# Substitutions in a minibinder against FliS

The target was the flagellar protein FliS from Peptococcaceae.

Target sequence: MNTATPERLLVMLYDGLLRFMNEAGLALKDRQLEQAHRALIRAQEIVLELRSTLKMEVAPELADSLRSLYTFFYEKLIEANRTKTLEPLTEITGMVTELRNSFQQAEQQVLAAKEGRECV

Starting binder: MDKEKVIKWLKKLKKEIREFKKELEKEIKENEGKEEFKKINEKEKRILKYLERIEKFIENFLEKLEKGEEINIEIEIAKLLVMLVKLYIMIYIQ

The two are predicted to dock like this:
């Protein structure tokens, strides 16, 4: 199947975000500041993309909480790039991972429900 | 970050969570032992257990704020928002 579900596409965006955040973290540790800048810019772009996907009319409380979190993540990525420090990045990595895992678990439950109709 | 506004918001959220817990506890009790509600009751029990975690987080957050402990309020709010997102996923998707 070449078409990904909306839930799968969302998890792929989170994985990309975490990948660029890790790249930026390694670059900051090595003081490779131009590489850190490029990785942080890519991370910021993904956060803006995630925020742009929110549909307030479908689940307004969920969308509002995610909007606040994405804004917070965006601001921390800006801070990390402005200061060239790891702390803003490390503060949010666990949160991004938790969200990614929660959406992945939701995706797996949707998939299991489809296959369960056929097997049970 | 306005500490007093955060405290007011946390107290309001705590009250809403407690009210939601009471509604779930009532529904679980009313449907206890009814086979047709077994899956719904299991879902509501998971939600109830998670609401207890959120309530404890809020209580600890309030305690630290009122005692004047040194905490990063912005980070703690973000942690709470992550918990709320996970709650909404449980309610609306799972």
């Amino acid at each position: 199947m070449n078409t990904a579900t909306p839930e799968r596409l969302l998890v792929m965006l989170y994985d990309g975000l975490l990948r660029f955040m890790n790249e930026a973290g390694l670059a900051l540790k090595d003081r490779q500041l131009e590489q850190a800048h490029r990785a942080l810019i890519r991370a910021q772009e993904i956060v803006l993309e995630l925020r742009s996907t929110l549909k307030m009319e479908v689940a307004p409380e969920l969308a509002d909480s995610l909007r606040s979190l994405y804004t917070f993540f965006y601001e921390k990525l800006i801070e990390a790039n402005r200061t060239k420090t790891l702390e803003p990045l490390t503060e949010i990595t666990g949160m991004v991972t938790e969200l990614r895992n929660s959406f992945q678990q939701a995706e797996q439950q949707v998939l299991a429900a489809k296959e369960g109709r056929e097997c049970v | 970050m306005d500490k007093e506004k955060v405290i007011k918001w946390l107290k309001k959220l705590k009250k809403e969570i407690r009210e939601f817990k009471k509604e779930l506890e009532k529904e679980i009790k009313e449907n206890e032992g009814k086979e047709e509600f077994k899956k719904i009751n299991e879902k509501e029990k998971r939600i109830l257990k998670y609401l207890e975690r959120i309530e404890k987080f809020i209580e600890n957050f309030l305690e630290k704020l009122e005692k004047g402990e040194e905490i990063n309020i912005e980070i703690e709010i973000a942690k709470l928002l992550v918990m709320l997102v996970k709650l909404y996923i449980m309610i609306y998707i799972q």

All the structures and binding effects described here were predicted by computation, and none was measured.

1. The first variant, I75→L/I89→M/I93→V/Q94→R, came back with lower predicted affinity than the starting design, which remained the parent. On the binder's third helix, I75 had rested against target F72 and E91, whereas leucine met M95 instead. M89 added target S102 to the F103 contact, V93 kept A106 and gained Q109, and the terminal R94 only grazed Q109 and A113. Losing the fit against the F72 ring may have outweighed those gains, although no substitution was tested alone.

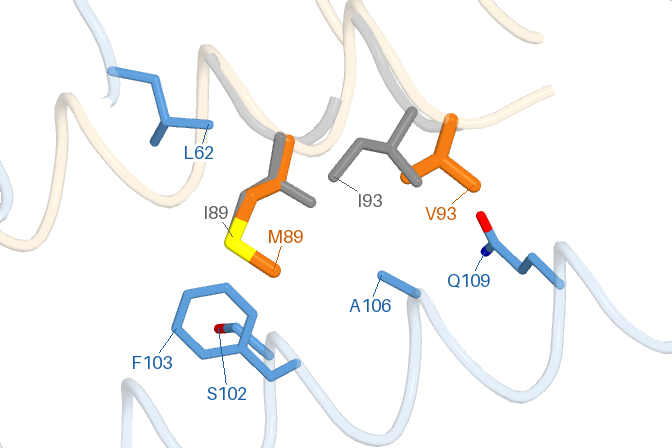
I89→M and I93→V, with old side chains in gray, new ones in orange and target residues, including S102, F103, A106 and Q109, in blue. In every panel, a dashed line is a polar contact in that particular model; the description keeps to bonds found in a majority of the models.

2. E74→L/V82→F/I89→F/Y92→F was flagged as probably far looser than the parent, and the variant could not be placed reliably on FliS. Binder V82 had sat among target L69, M95 and E98, with I89 against F103. Phenylalanine preserved their hydrophobic character but may have been too bulky. Leucine at 74 also removed the charge that had paired with target K76.

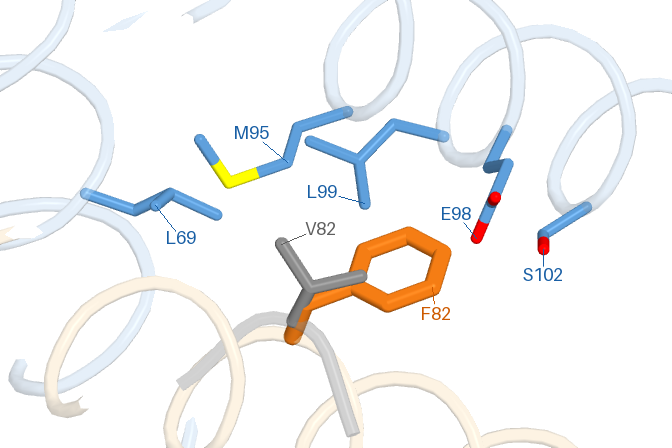
V82→F beside target L69, M95, E98 and L99.

3. As a result of V82→A/K86→P/Q94→L, predicted affinity fell sharply, and no dependable bound structure emerged. Binder K86 had formed a salt bridge with target E98. Proline cannot make that pair and, lacking a backbone amide hydrogen, may also have distorted the binding helix. Alanine at 82 offered less surface to target L69 and M95, so there was more than one plausible cause.

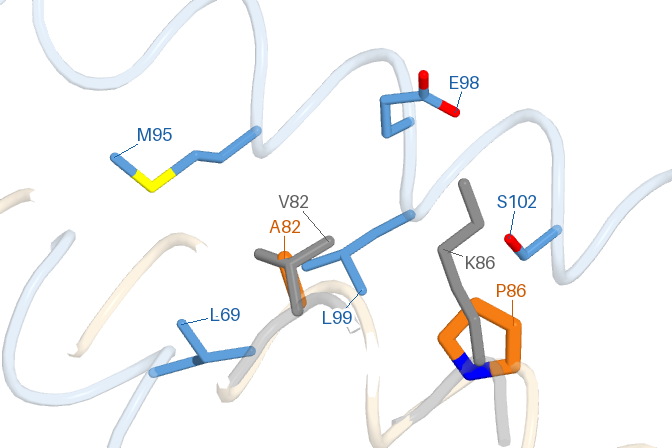
V82→A and K86→P near target L69, M95, E98 and S102.

4. Owing to N72→R/L81→F/K86→S/I89→E, the modelled complex weakened greatly and its geometry became uncertain. In the parent, loop residue N72 had only brushed target E91, while L81 lay on L69 and I89 on F103. Burying a carboxylate against a phenyl ring is usually costly, which made E89 a reasonable suspect, as was the loss of the lysine opposite target E98.

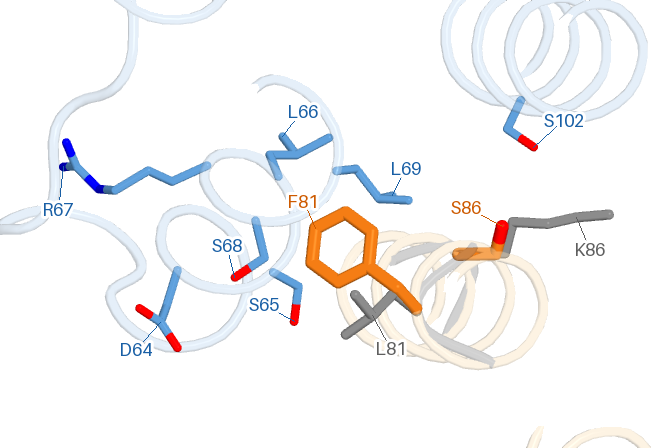
L81→F and K86→S, with the variant laid onto the parent's pose, near target S65, S68, L69 and S102.

5. With I40→R/K43→R/I54→V, the binder's predicted hold on the target tightened, and this variant became the parent. All three positions lay in the second helix, and none made steady contact with FliS before or after, so direct contacts did not explain the gain. An indirect effect on the helical bundle was possible. In the new parent, binder Y92 lay against target A59 and L62 and hydrogen-bonded to E61, while E74 no longer showed its salt bridge to target K76.

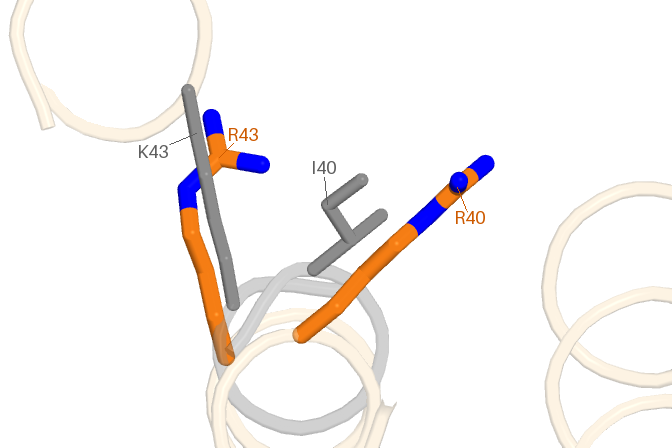
I40→R and K43→R on the binder, with no target residue close enough to be drawn.

6. The variant E74→F/A78→N/L81→V/I89→V registered a large drop in predicted affinity against the new parent and had no trustworthy binding arrangement. Binder A78 had tucked its methyl group against target F72 and M95, a nonpolar spot probably ill suited to a larger, polar amide. The valines at 81 and 89 also shortened side chains that had reached target L69 and F103.

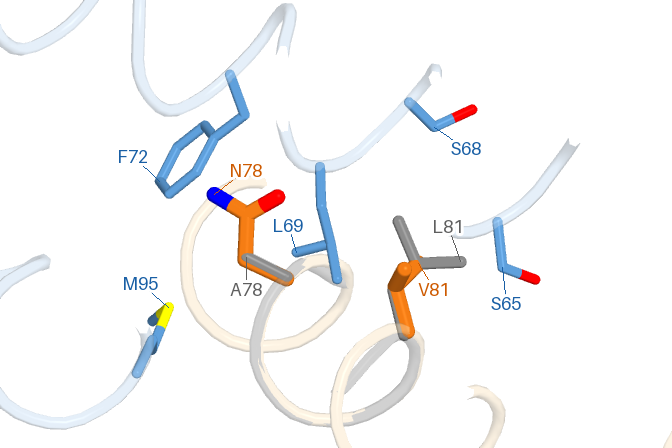
A78→N and L81→V, superimposed on the parent's pose, with target S65, L69, F72 and M95.

7. E74→L/V82→W/V85→I/Y88→K was expected to bind much more loosely than the parent, and its position on the target was unresolved. Binder V85 had been surrounded by target L62, S65, L66 and L99, roughly a helical turn from V82. Enlarging both valines may have kept the helix from seating. Lysine at 88 also took away the ring that had covered target E61 and L62.

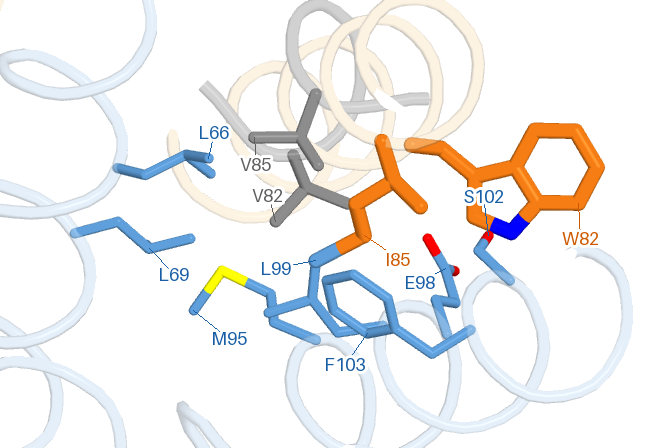
V85→I and V82→W among target L66, L69, M95, L99 and F103.

8. Following E74→K/V82→A/I89→A, computed affinity decreased steeply, leaving no credible model of the complex. Binder E74 had sat on target F72 and near the like-charged E75, so lysine could in principle have eased a repulsion. Any such benefit was apparently overwhelmed, perhaps because the two alanines stripped away carbon that had met target L69, M95 and F103.

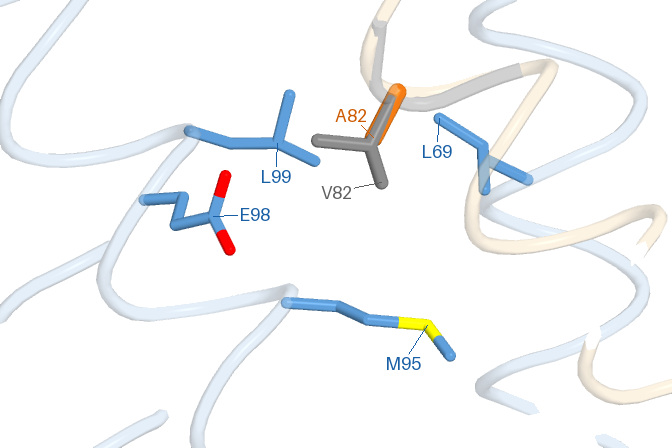
V82→A, overlaid on the parent's pose, facing target L69, M95, E98 and L99.

9. Owing to K39→N/A78→V/Y88→A, the complex was predicted to weaken markedly. V78 still touched target F72 and M95, but nearby binder I75 lost F72, suggesting that the extra bulk had nudged the helix. A88 kept target L62 and lost E61, and N39 gave up a glancing contact with E118. New contacts elsewhere, including binder V82 with target L99 and V85 with L69, did not compensate.

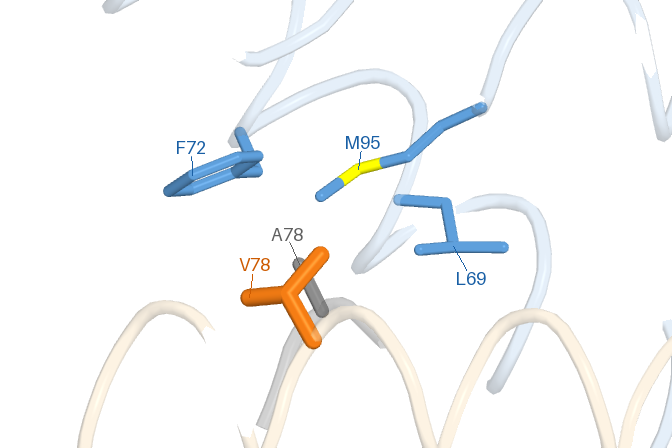
A78→V next to target L69, F72 and M95.

10. With I75→H/K86→L/Q94→K, the modelled grip on FliS loosened considerably. H75 gained a hydrogen bond to target E91 and contact with M95, but left F72. L86 could only skim target E98 and S102 where lysine had made a salt bridge, and K94 scarcely reached Q109. The new hydrogen bond seemed a poor exchange for the lost packing and charge pair.

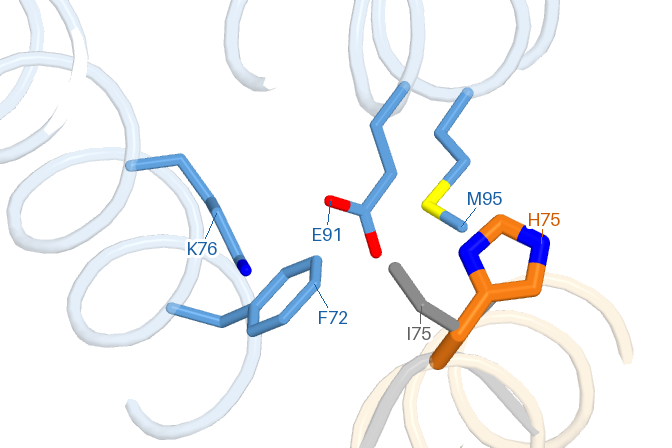
I75→H with target F72, K76, E91 and M95.

11. For L81→M/L84→I/I89→L/Y92→V, the affinity prediction was far down. M81 added target S68 to its contacts with S65 and L69, and L89 added S102 while keeping F103. However, V92 lost the tyrosine's packing against target A59 and L62 and its hydrogen bond to E61, and binder positions 84 and 85 both lost touch with target S65. Removal of the tyrosine was a plausible cause, though it was not isolated.

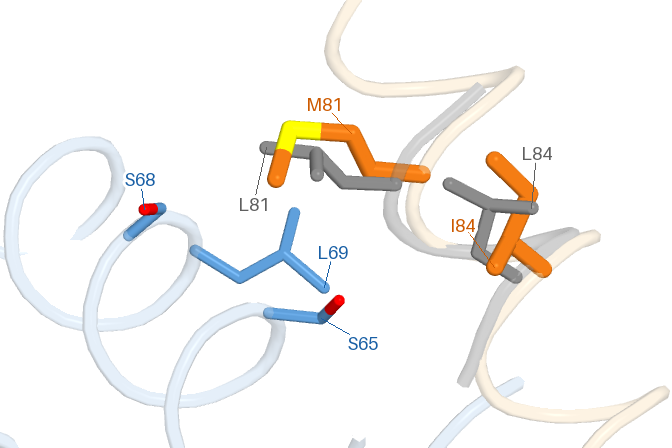
L81→M and L84→I alongside target S65, S68 and L69.

12. K39→G/Y88→R/I89→A was flagged as likely to be far looser than the parent, and no convincing docked structure was obtained. Arginine at 88 might have paired with target E61, but it replaced a ring that also lay on L62, while alanine at 89 had less reach toward F103. Glycine may additionally have destabilized the binder's second helix.

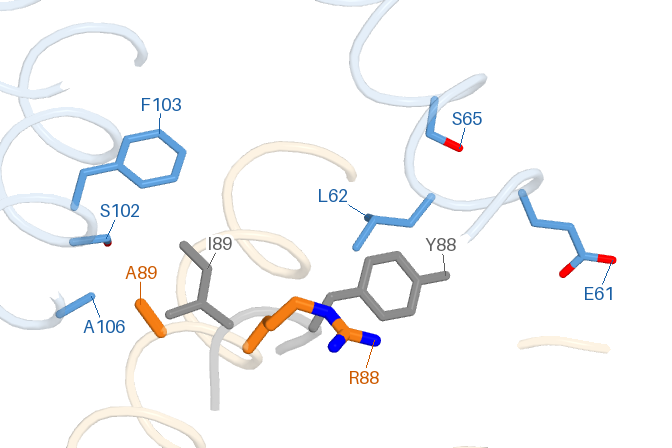
Y88→R and I89→A near target E61, L62, S102 and F103.

13. As a result of K39→E/K79→L/K86→I/Y88→Q, predicted affinity dropped heavily, and the binder sat differently on the target. L79 now engaged target L69, M95 and L99, and I86 lay against S102 and F103 in place of the E98 salt bridge. Q88 had no steady partner, and E39 only grazed the target's C-terminal end. The added hydrophobic residues may have drawn the helix into a poorer arrangement, taking over surfaces that binder V82 and I89 had used.

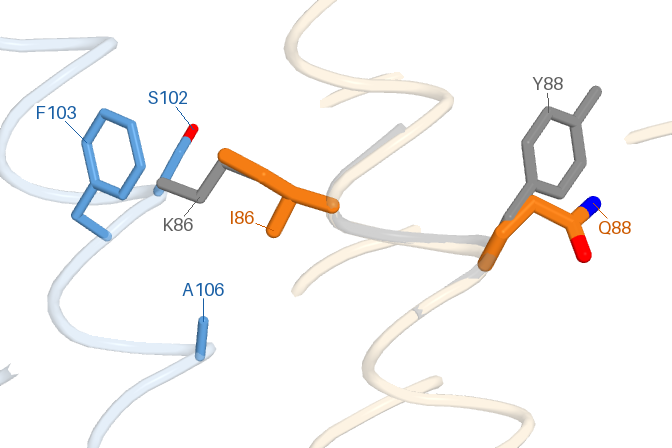
K86→I and Y88→Q, with the parent laid onto the variant's pose, near target S102, F103 and A106.

14. With E74→S/K79→F/V82→E, the computed complex became much weaker and could not be assigned a reliable geometry. Binder K79 had made only marginal contact with target M95, whereas V82 was central. In the parent's arrangement, glutamate at 82 would have put a negative charge against target L69 and M95 and beside E98, probably incurring both a desolvation cost and repulsion.

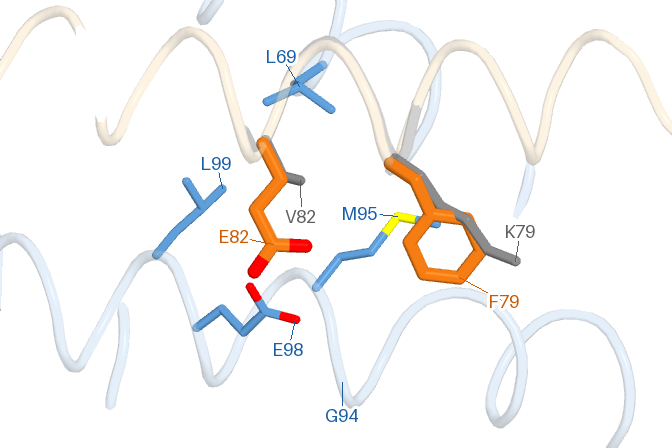
V82→E and K79→F, placed on the parent's pose, by target L69, M95, E98 and L99.

15. With E74→D/K86→Y/Y88→W, the binder's hold was predicted to slacken greatly. W88 retained the contacts with target E61 and L62, so the visible losses lay elsewhere. The shorter D74 hardly reached target F72, and Y86 traded the E98 salt bridge for faint contacts with S102 and Q105. Either loss could have contributed, and a cost from the larger ring at 88 could not be excluded.

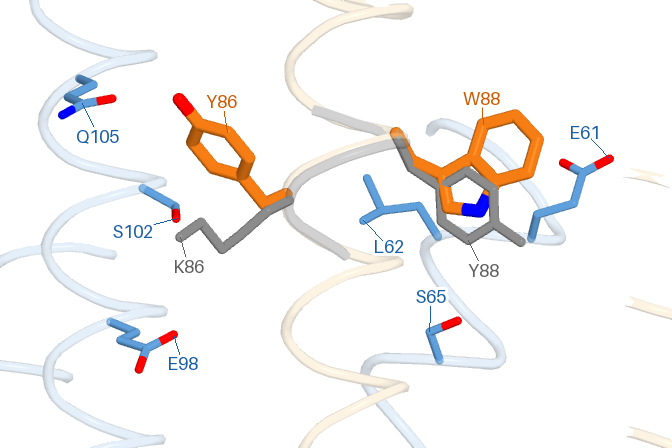
Y88→W and K86→Y opposite target E61, L62, E98, S102 and Q105.

16. L51→A/L81→K/I89→L/I93→T came back with higher predicted affinity than the parent and was carried forward. K81 kept the contact with target L69 and hydrogen-bonded to S68, a good match for a side chain with a nonpolar stem and a charged tip. L89 touched target S102 as well as F103, T93 stayed on A106, and position 51 remained off the interface. Binder V82 gained target L99 and K86 gained S102, while V85 lost S65. No single substitution could be credited, and I89→L had also appeared in the much poorer variant 11.

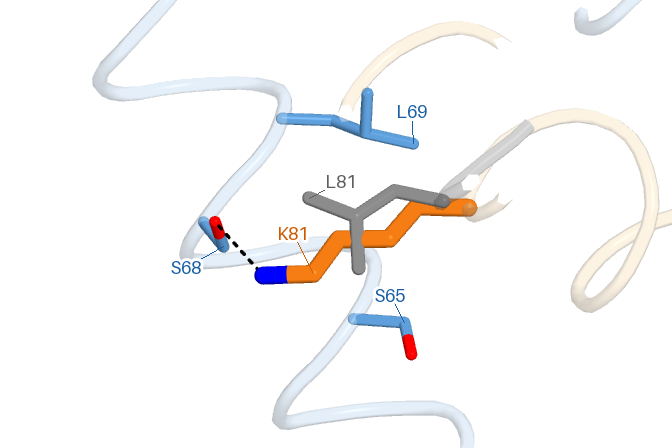
L81→K beside target S65, S68 and L69.

The best design overall was variant 16, which carried I40→R/K43→R/L51→A/I54→V/L81→K/I89→L/I93→T. It was predicted to bind better than the starting design, with a confidently modelled interface.

Final binder: MDKEKVIKWLKKLKKEIREFKKELEKEIKENEGKEEFKKRNEREKRILKYAERVEKFIENFLEKLEKGEEINIEIEIAKLKVMLVKLYLMIYTQ

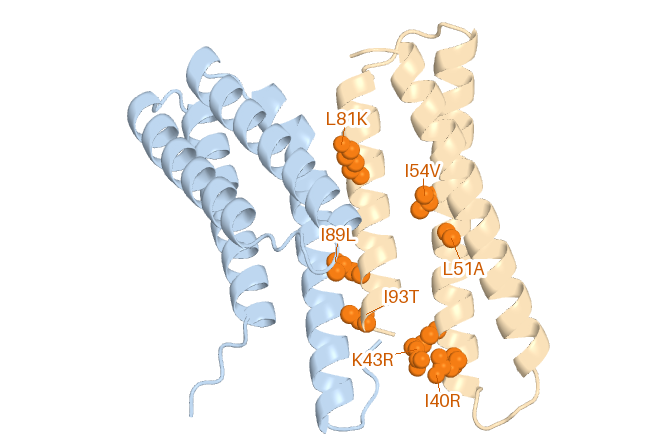
The whole final complex, with the target in pale blue, the binder in pale orange and side chains that differ from the start as orange spheres.

The predictions favored a binder that laid one helix of compact hydrophobic side chains along FliS. Binder I75 and A78 met target F72 and M95, V82 met L69, M95 and L99, and V85 met L62, L66 and L99. Farther along, isoleucine or leucine at binder position 89 covered target F103, and Y88 and Y92 lay around target L62. Lysine suited the more polar margins: binder K81 reached target S68, and K86, paired with target E98 in the earlier parents, lay against S102 in the final model.

The predictions went against variants with large rings, an acid or alanine at binder position 82, anything larger than alanine tried at 78, or a small or acidic residue at 89. Every variant that replaced E74, I75, K86, Y88 or Y92 also fared worse, including the one that put proline in the binding helix. Because substitutions always came in groups, these preferences remained inferences. Both predicted gains left binder I75, A78, V82 and V85 intact and included substitutions in the second helix, away from the target.